Substitutions in a minibinder against a GIY-YIG domain-containing protein

The target was a GIY-YIG domain-containing protein: MPERLSDDLLAGFTSPVPYTVEAVAEAPRAPGVHVVLDGGTVIYVGRTGNLRSRLRQHLTGNRESSVLHEQVGQILDKQGPVASPHDIADWLGRREIRWQETDNPEGTKEALVLALKPRFNRQVPHPRR

The starting design was a 76-residue minibinder: HSPRDDRRYRLALEAYYLYQRHESLSNDMNDAKVKMDALAAEGKDPAGYNEYARKYDRLSAEDARVKAQIKEVEAQ

Structure prediction before any mutation:
Amino acid sequence: MPERLSDDLLAGFTSPVPYTVEAVAEAPRAPGVHVVLDGGTVIYVGRTGNLRSRLRQHLTGNRESSVLHEQVGQILDKQGPVASPHDIADWLGRREIRWQETDNPEGTKEALVLALKPRFNRQVPHPRR
Amino acid sequence: HSPRDDRRYRLALEAYYLYQRHESLSNDMNDAKVKMDALAAEGKDPAGYNEYARKYDRLSAEDARVKAQIKEVEAQ
Repeated sequence: MPERLSDDLLAGFTSPVPYTVEAVAEAPRAPGVHVVLDGGTVIYVGRTGNLRSRLRQHLTGNRESSVLHEQVGQILDKQGPVASPHDIADWLGRREIRWQETDNPEGTKEALVLALKPRFNRQVPHPRR
Repeated sequence: HSPRDDRRYRLALEAYYLYQRHESLSNDMNDAKVKMDALAAEGKDPAGYNEYARKYDRLSAEDARVKAQIKEVEAQ
């Protein structure tokens, strides 16, 4: 059931490819939504005015400019020495990406985050009972 | 329903909205930068370049404030 829901929600997306500089160069310079996958599970949804630029920024940028880079860095920091940008890029490079061009990147992202609850998209916290 | 649990929830909610704001600012800054680079490469619209440069600067300043607020919340 979760896999089938994800397949339906991502029907307009490209096929998964490794999150490498080479694959990112194939992304359009156009508005859209992208997802990062770990073992077929969507772990991050991002929106942008330029898919190529934002995908590259998450991969080879820094924690200051990329919330995804920062989130990966925080996880890696708990497993050893403080993660370098190279360590973060290597971790991301073992993941996959998919993207979809859309004139409504914000709305598309919001719908996916609500439905998929990806690990690296923060959820609204709930009060304890 | 302890006061400590209520405070923890309030801080988590504040952090959530600050992180959402930071993510939005980071994206919008990248979009503005892409526009600036395109206009600079053409070299035909200096007023347009300056408009996006000012937007980038405003977003950057706001993002710096948001990041500082995140650090403050997480220190508690």

The site was covered mainly by the binder's first helix. Binder Y9, A12, L13, Y16 and Y19 lay along a target loop running from R122 to P127. Further along, binder E23 met target Y44, V67 and K109, while binder S24, N27 and D28 gathered around R47 on a target strand. Binder N30 reached a target helix at S53, R54 and Q57, and binder D31 hydrogen-bonded to the backbone of target G49.

All structures and effects on binding described here came from computation, not experiment. Each mutant was built on and compared with the current lead, initially the starting design.

S to T at position 24 left predicted binding about the same. The serine had hydrogen-bonded to target R47, whereas threonine, which adds a methyl beside the hydroxyl, only grazed it. That hydrogen bond seemed to contribute little, and the starting design remained the current lead.

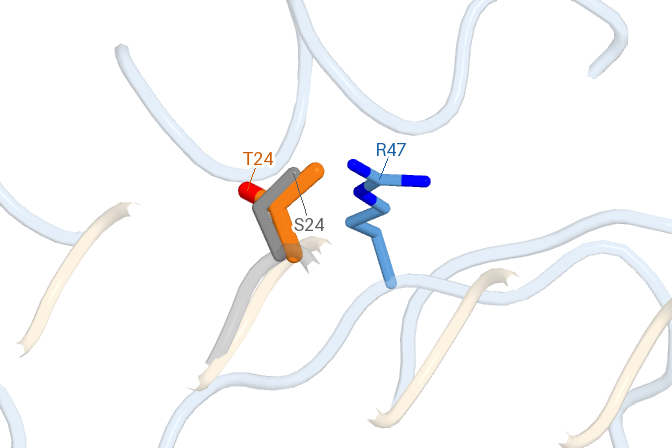
S to T at position 24, with the old side chain in gray, the new one in orange and target R47 in blue. Each close-up shows one of several predicted models, with close polar atoms joined by dashes; some don't hold up in repeat predictions, and the text doesn't count them.

E to Y at position 23 was predicted to impair binding severely. The glutamate had made a hydrogen bond to target Y44 and a salt bridge with target K109 while resting against V67. With tyrosine, the binder could not be placed reliably on the target. A bulky, neutral ring probably could not stand in for the carboxylate, and glutamate stayed.

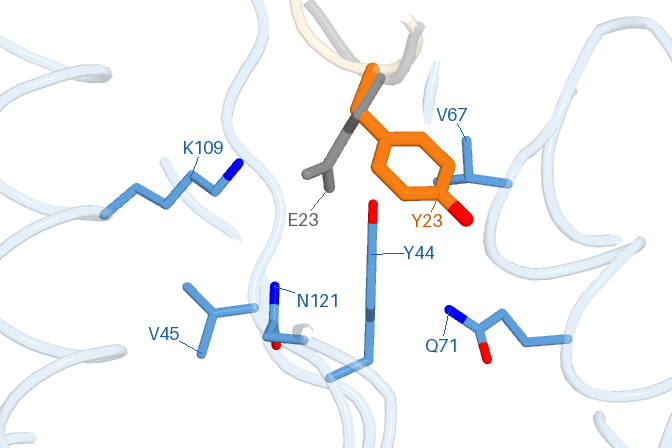
E to Y at position 23, overlaid on the earlier design's pose, near target Y44, V67 and K109.

S to E at position 24 made no appreciable difference to predicted binding. A glutamate near target R47 might be expected to form a salt bridge, but it made only marginal contact, and the serine's hydrogen bond was gone. Binder D28 already paired with that arginine, perhaps leaving little for another acid to add. Serine was retained.

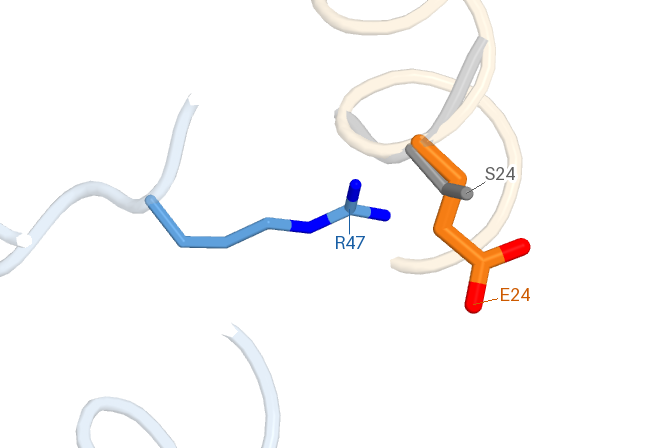
S to E at position 24, beside target R47.

With Y to H at position 19, predicted binding was stronger. Tyrosine had simply leaned against R122 in the target loop. The smaller histidine ring, whose unprotonated nitrogen can act as an acceptor, kept that contact and added a hydrogen bond to R122. Elsewhere, binder R8 no longer sat close to the like charge of target R128. Either change could have helped, and this mutant became the current lead.

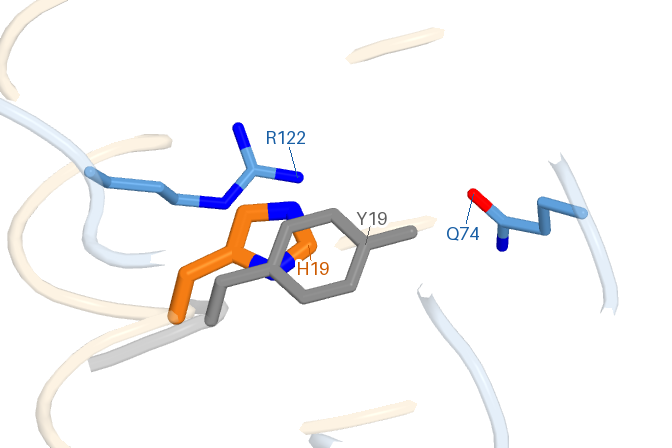
Y to H at position 19, with target Q74 and R122.

A to S at position 12 had essentially no effect on predicted binding. Both side chains sat against P125 in the target loop, and the added hydroxyl found no hydrogen-bonding partner on the target. The contact appeared to tolerate some polarity without profiting from it, so alanine stayed.

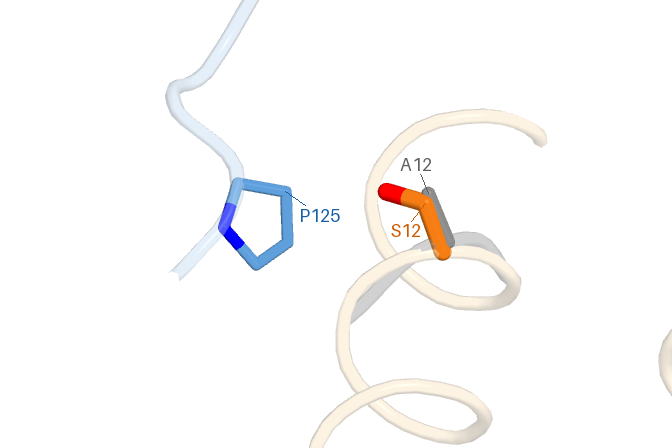
A to S at position 12, against target P125.

Y to I at position 9 was predicted to impair binding. In the current lead, the tyrosine lay across target H126 and P127, but the shorter, branched isoleucine reached only P127. A hydrogen bond appeared between binder N27 and target R54 without making up the difference. A broad aromatic ring probably covered this stretch of loop better, and tyrosine was kept.

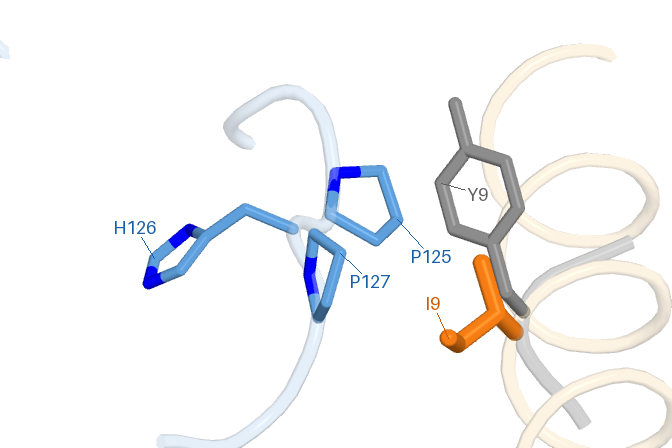
Y to I at position 9, along target P125, H126 and P127.

After D to S at position 31, predicted binding was far weaker. The aspartate had nestled against target G49, just past the strand, and hydrogen-bonded to its backbone. The mutant gave no dependable model of the complex. Serine is shorter and uncharged, so it may have lacked the reach or the acceptor strength to hold that backbone. The substitution was dropped.

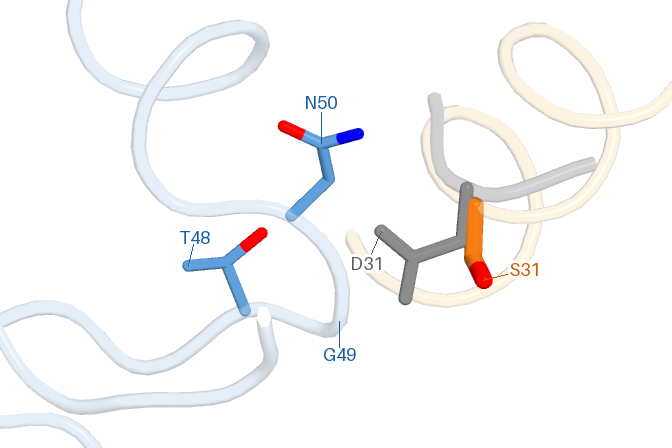
D to S at position 31, overlaid on the earlier design's pose, near target T48, G49 and N50.

E to L at position 23 also made predicted binding much weaker, leaving the binder's placement uncertain. Leucine could in principle have preserved the nonpolar contact with target V67, but it could neither hydrogen-bond to Y44 nor pair with K109. Together with the tyrosine result, this suggested that the position depended on glutamate's polar interactions more than on simply being filled. The current lead was unchanged.

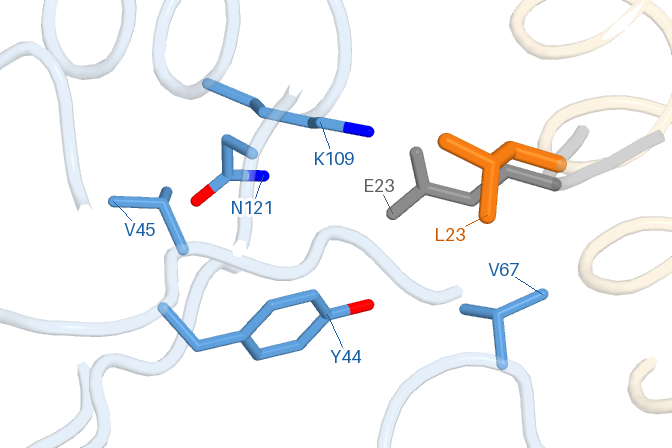
E to L at position 23, overlaid on the earlier design's pose, among target Y44, V67 and K109.

N to T at position 27 was predicted to improve binding. Threonine preserved the asparagine's contacts with R47 and T48 on the target strand and added a hydrogen bond to R54 on the target helix. Its compact shape may have held the hydroxyl well placed to link the two. The gain came even though binder R8 again lay near target R128, and T27 was carried forward with H19.

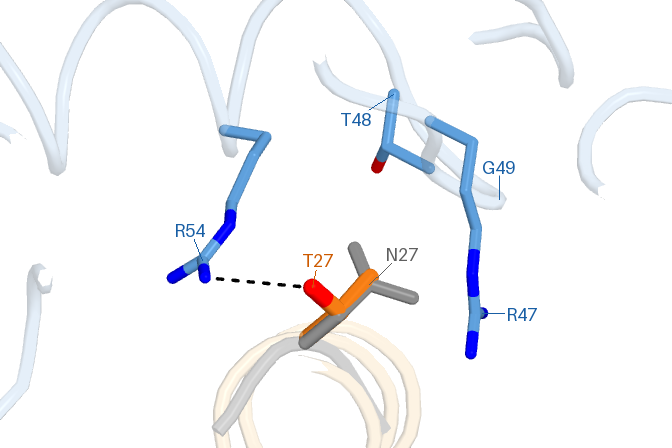
N to T at position 27, with target R47, T48, G49 and R54.

H to E at position 1 left predicted binding roughly level. In the current lead, this histidine in the binder's N-terminal loop touched target R128 and hydrogen-bonded to its backbone. Glutamate gave up both interactions and only brushed target R129. Chain ends are often mobile, which may be why the loss mattered so little. Histidine was retained.

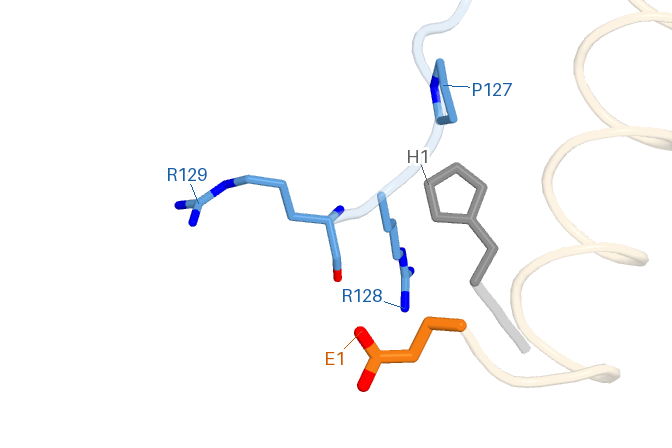
H to E at position 1, near target P127, R128 and R129.

For H to A at position 22, predicted binding was neither clearly stronger nor weaker. The histidine had only skimmed target E64 and V67, and alanine made no lasting contact. Elsewhere, binder S26 gained hydrogen bonds to target R54 and the S65 backbone, and K67 on the binder's second helix gained one to the target E64 backbone. These additions brought no net benefit, and the substitution was not kept.

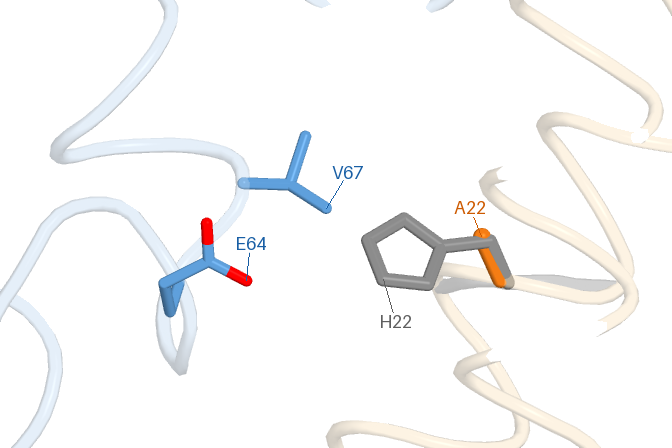
H to A at position 22, near target E64 and V67.

S to L at position 26 gave stronger predicted binding. Serine had been at the edge of contact with target R54 and S65, whereas leucine settled against S65 in the target loop. Leucine probably filled spare room at the interface, and it also favors a helix more than serine does. Although binder H1 lost its packing against target R128 and binder N30 lost a hydrogen bond to target Q57, this mutant became the current lead.

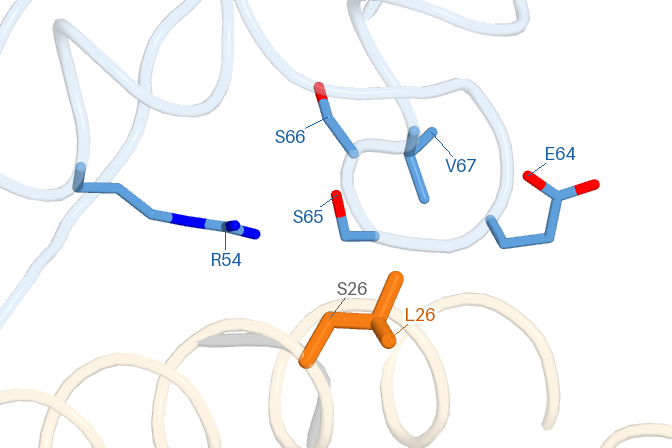
S to L at position 26, with target R54 and E64 through V67.

T to W at position 27 was predicted to impair binding heavily. Threonine had fitted against target R47 and T48 while hydrogen-bonding to R54, and with tryptophan no trustworthy bound arrangement emerged. Since both asparagine and threonine had been accommodated, the likeliest explanation was that the indole was too large for the space. Threonine stayed.

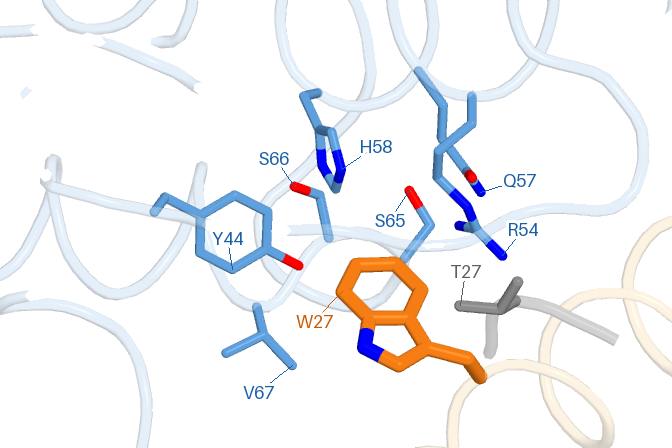
T to W at position 27, with target residues including Y44, R54, Q57 and H58.

With L to F at position 26, predicted binding was far weaker. The ring still contacted target S65 and now reached E64 too, but binder E23 lost its contact with target V67, and binder N30 lost both its hydrogen bond to target S53 and its contact with R54. The larger, stiffer side chain may have shifted the helix, gaining locally at its neighbors' expense. Leucine was kept.

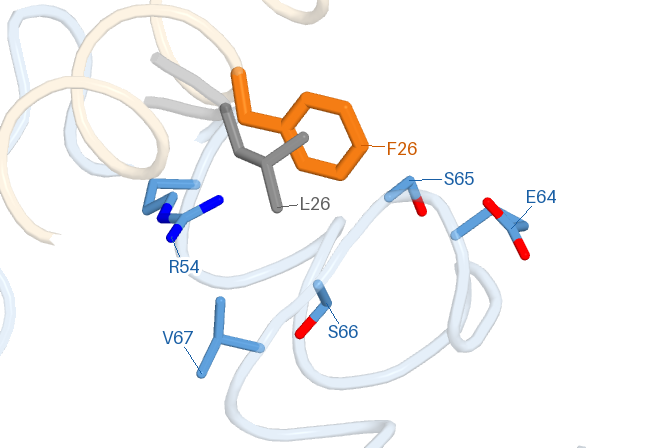
L to F at position 26, with target R54 and E64 through V67.

N to H at position 30 produced little change in predicted binding. Asparagine had hydrogen-bonded to target S53 and lain against R54 and Q57. Histidine contacted the same residues, with hydrogen bonds to the S53 backbone and to Q57. However, binder T27 lost its packing against target T48, as did binder D31 against target G49. The gains and losses may have canceled, and asparagine remained.

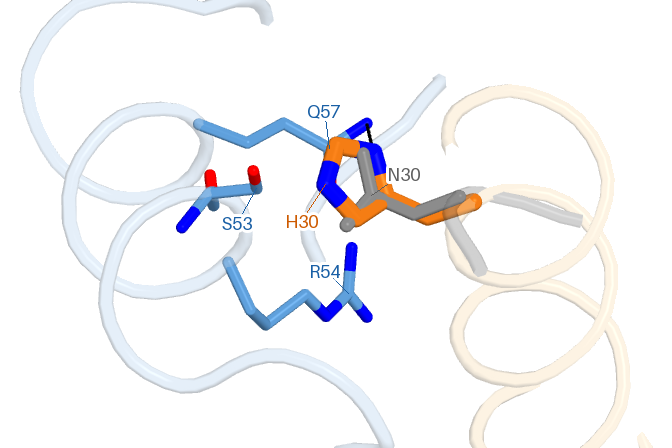
N to H at position 30, facing target S53, R54 and Q57.

D to N at position 31 was predicted to impair binding sharply, and the complex could no longer be modelled with confidence. In the current lead, the aspartate hydrogen-bonded to target T48 and the G49 backbone while sitting snugly against G49. Asparagine is nearly the same size, but it is neutral and replaces an accepting oxygen with a donating NH2. With serine also faring badly, the carboxylate itself seemed to matter, and it was retained.

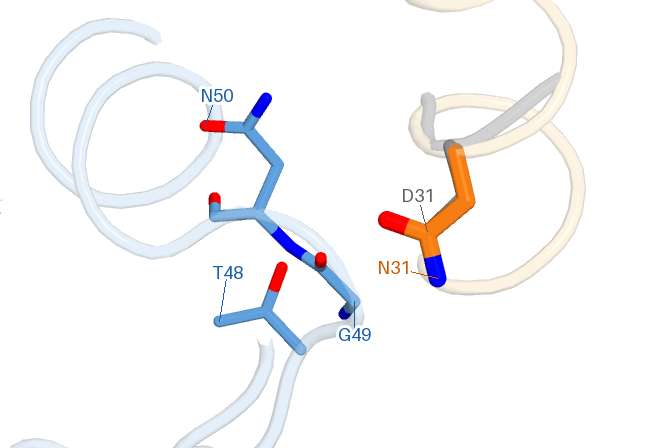
D to N at position 31, overlaid on the earlier design's pose, near target T48, G49 and N50.

A to R at position 12 left predicted binding much as it was. Arginine rested against target P125, just as alanine and serine had, and its charged tip gained no partner. Tolerance of such different side chains suggested a partly exposed position from which extra length could point into solvent. The substitution was not carried forward.

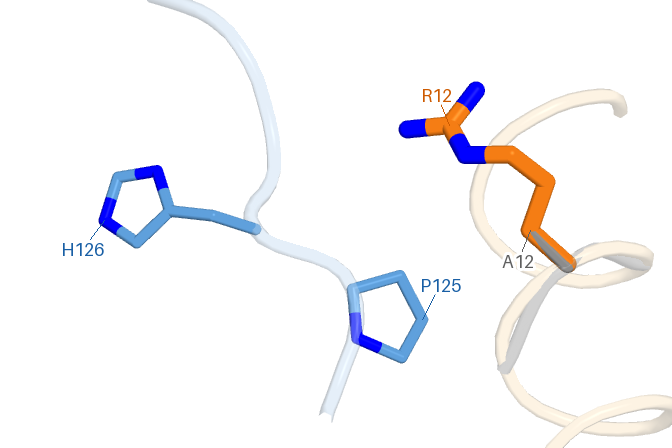
A to R at position 12, beside target P125 and H126.

The best design overall combined Y to H at position 19, S to L at position 26 and N to T at position 27. Its predicted binding was far stronger than that of the starting design, and its interface was modelled with confidence.

Its sequence was: HSPRDDRRYRLALEAYYLHQRHESLLTDMNDAKVKMDALAAEGKDPAGYNEYARKYDRLSAEDARVKAQIKEVEAQ

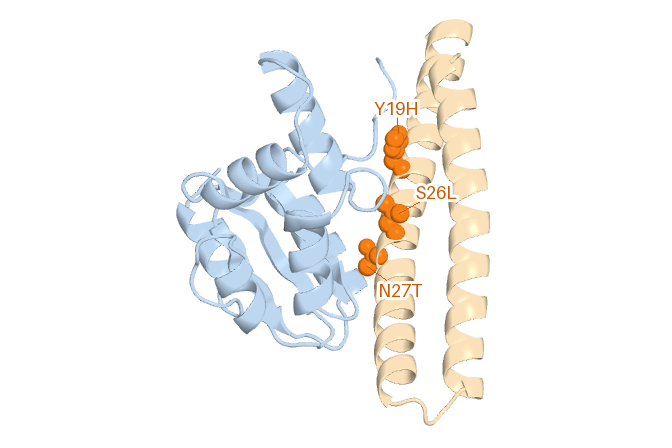
The whole final complex, with the target in pale blue, the binder in pale orange and the side chains that differ from the start as orange spheres.

Against this target, the predictions favored a helix anchored by two acidic side chains: binder E23, meeting target Y44, V67 and K109, and binder D31, meeting target T48 and G49. Every replacement tried at either position was very costly, even the near match of asparagine for aspartate. Between them, size appeared to matter closely. Position 26 did best with leucine against target S65, and position 27 with a compact threonine that touched target R47 and T48 and hydrogen-bonded to R54.

Along the target loop from R122 to P127, the predictions favored a hydrogen-bonding histidine at binder position 19 and a broad tyrosine ring at position 9. Binder L13 and Y16 also lined this loop, and binder D28 paired with target R47, but none of these was varied, so their importance remained untested. Binder positions 1, 12, 22, 24 and 30 accepted the substitutions tried without clear gain or loss. The changes to avoid, as far as the predictions went, were removing either anchoring carboxylate, trading the ring at position 9 for a shorter branched side chain, and putting bulky aromatics at positions 26 or 27.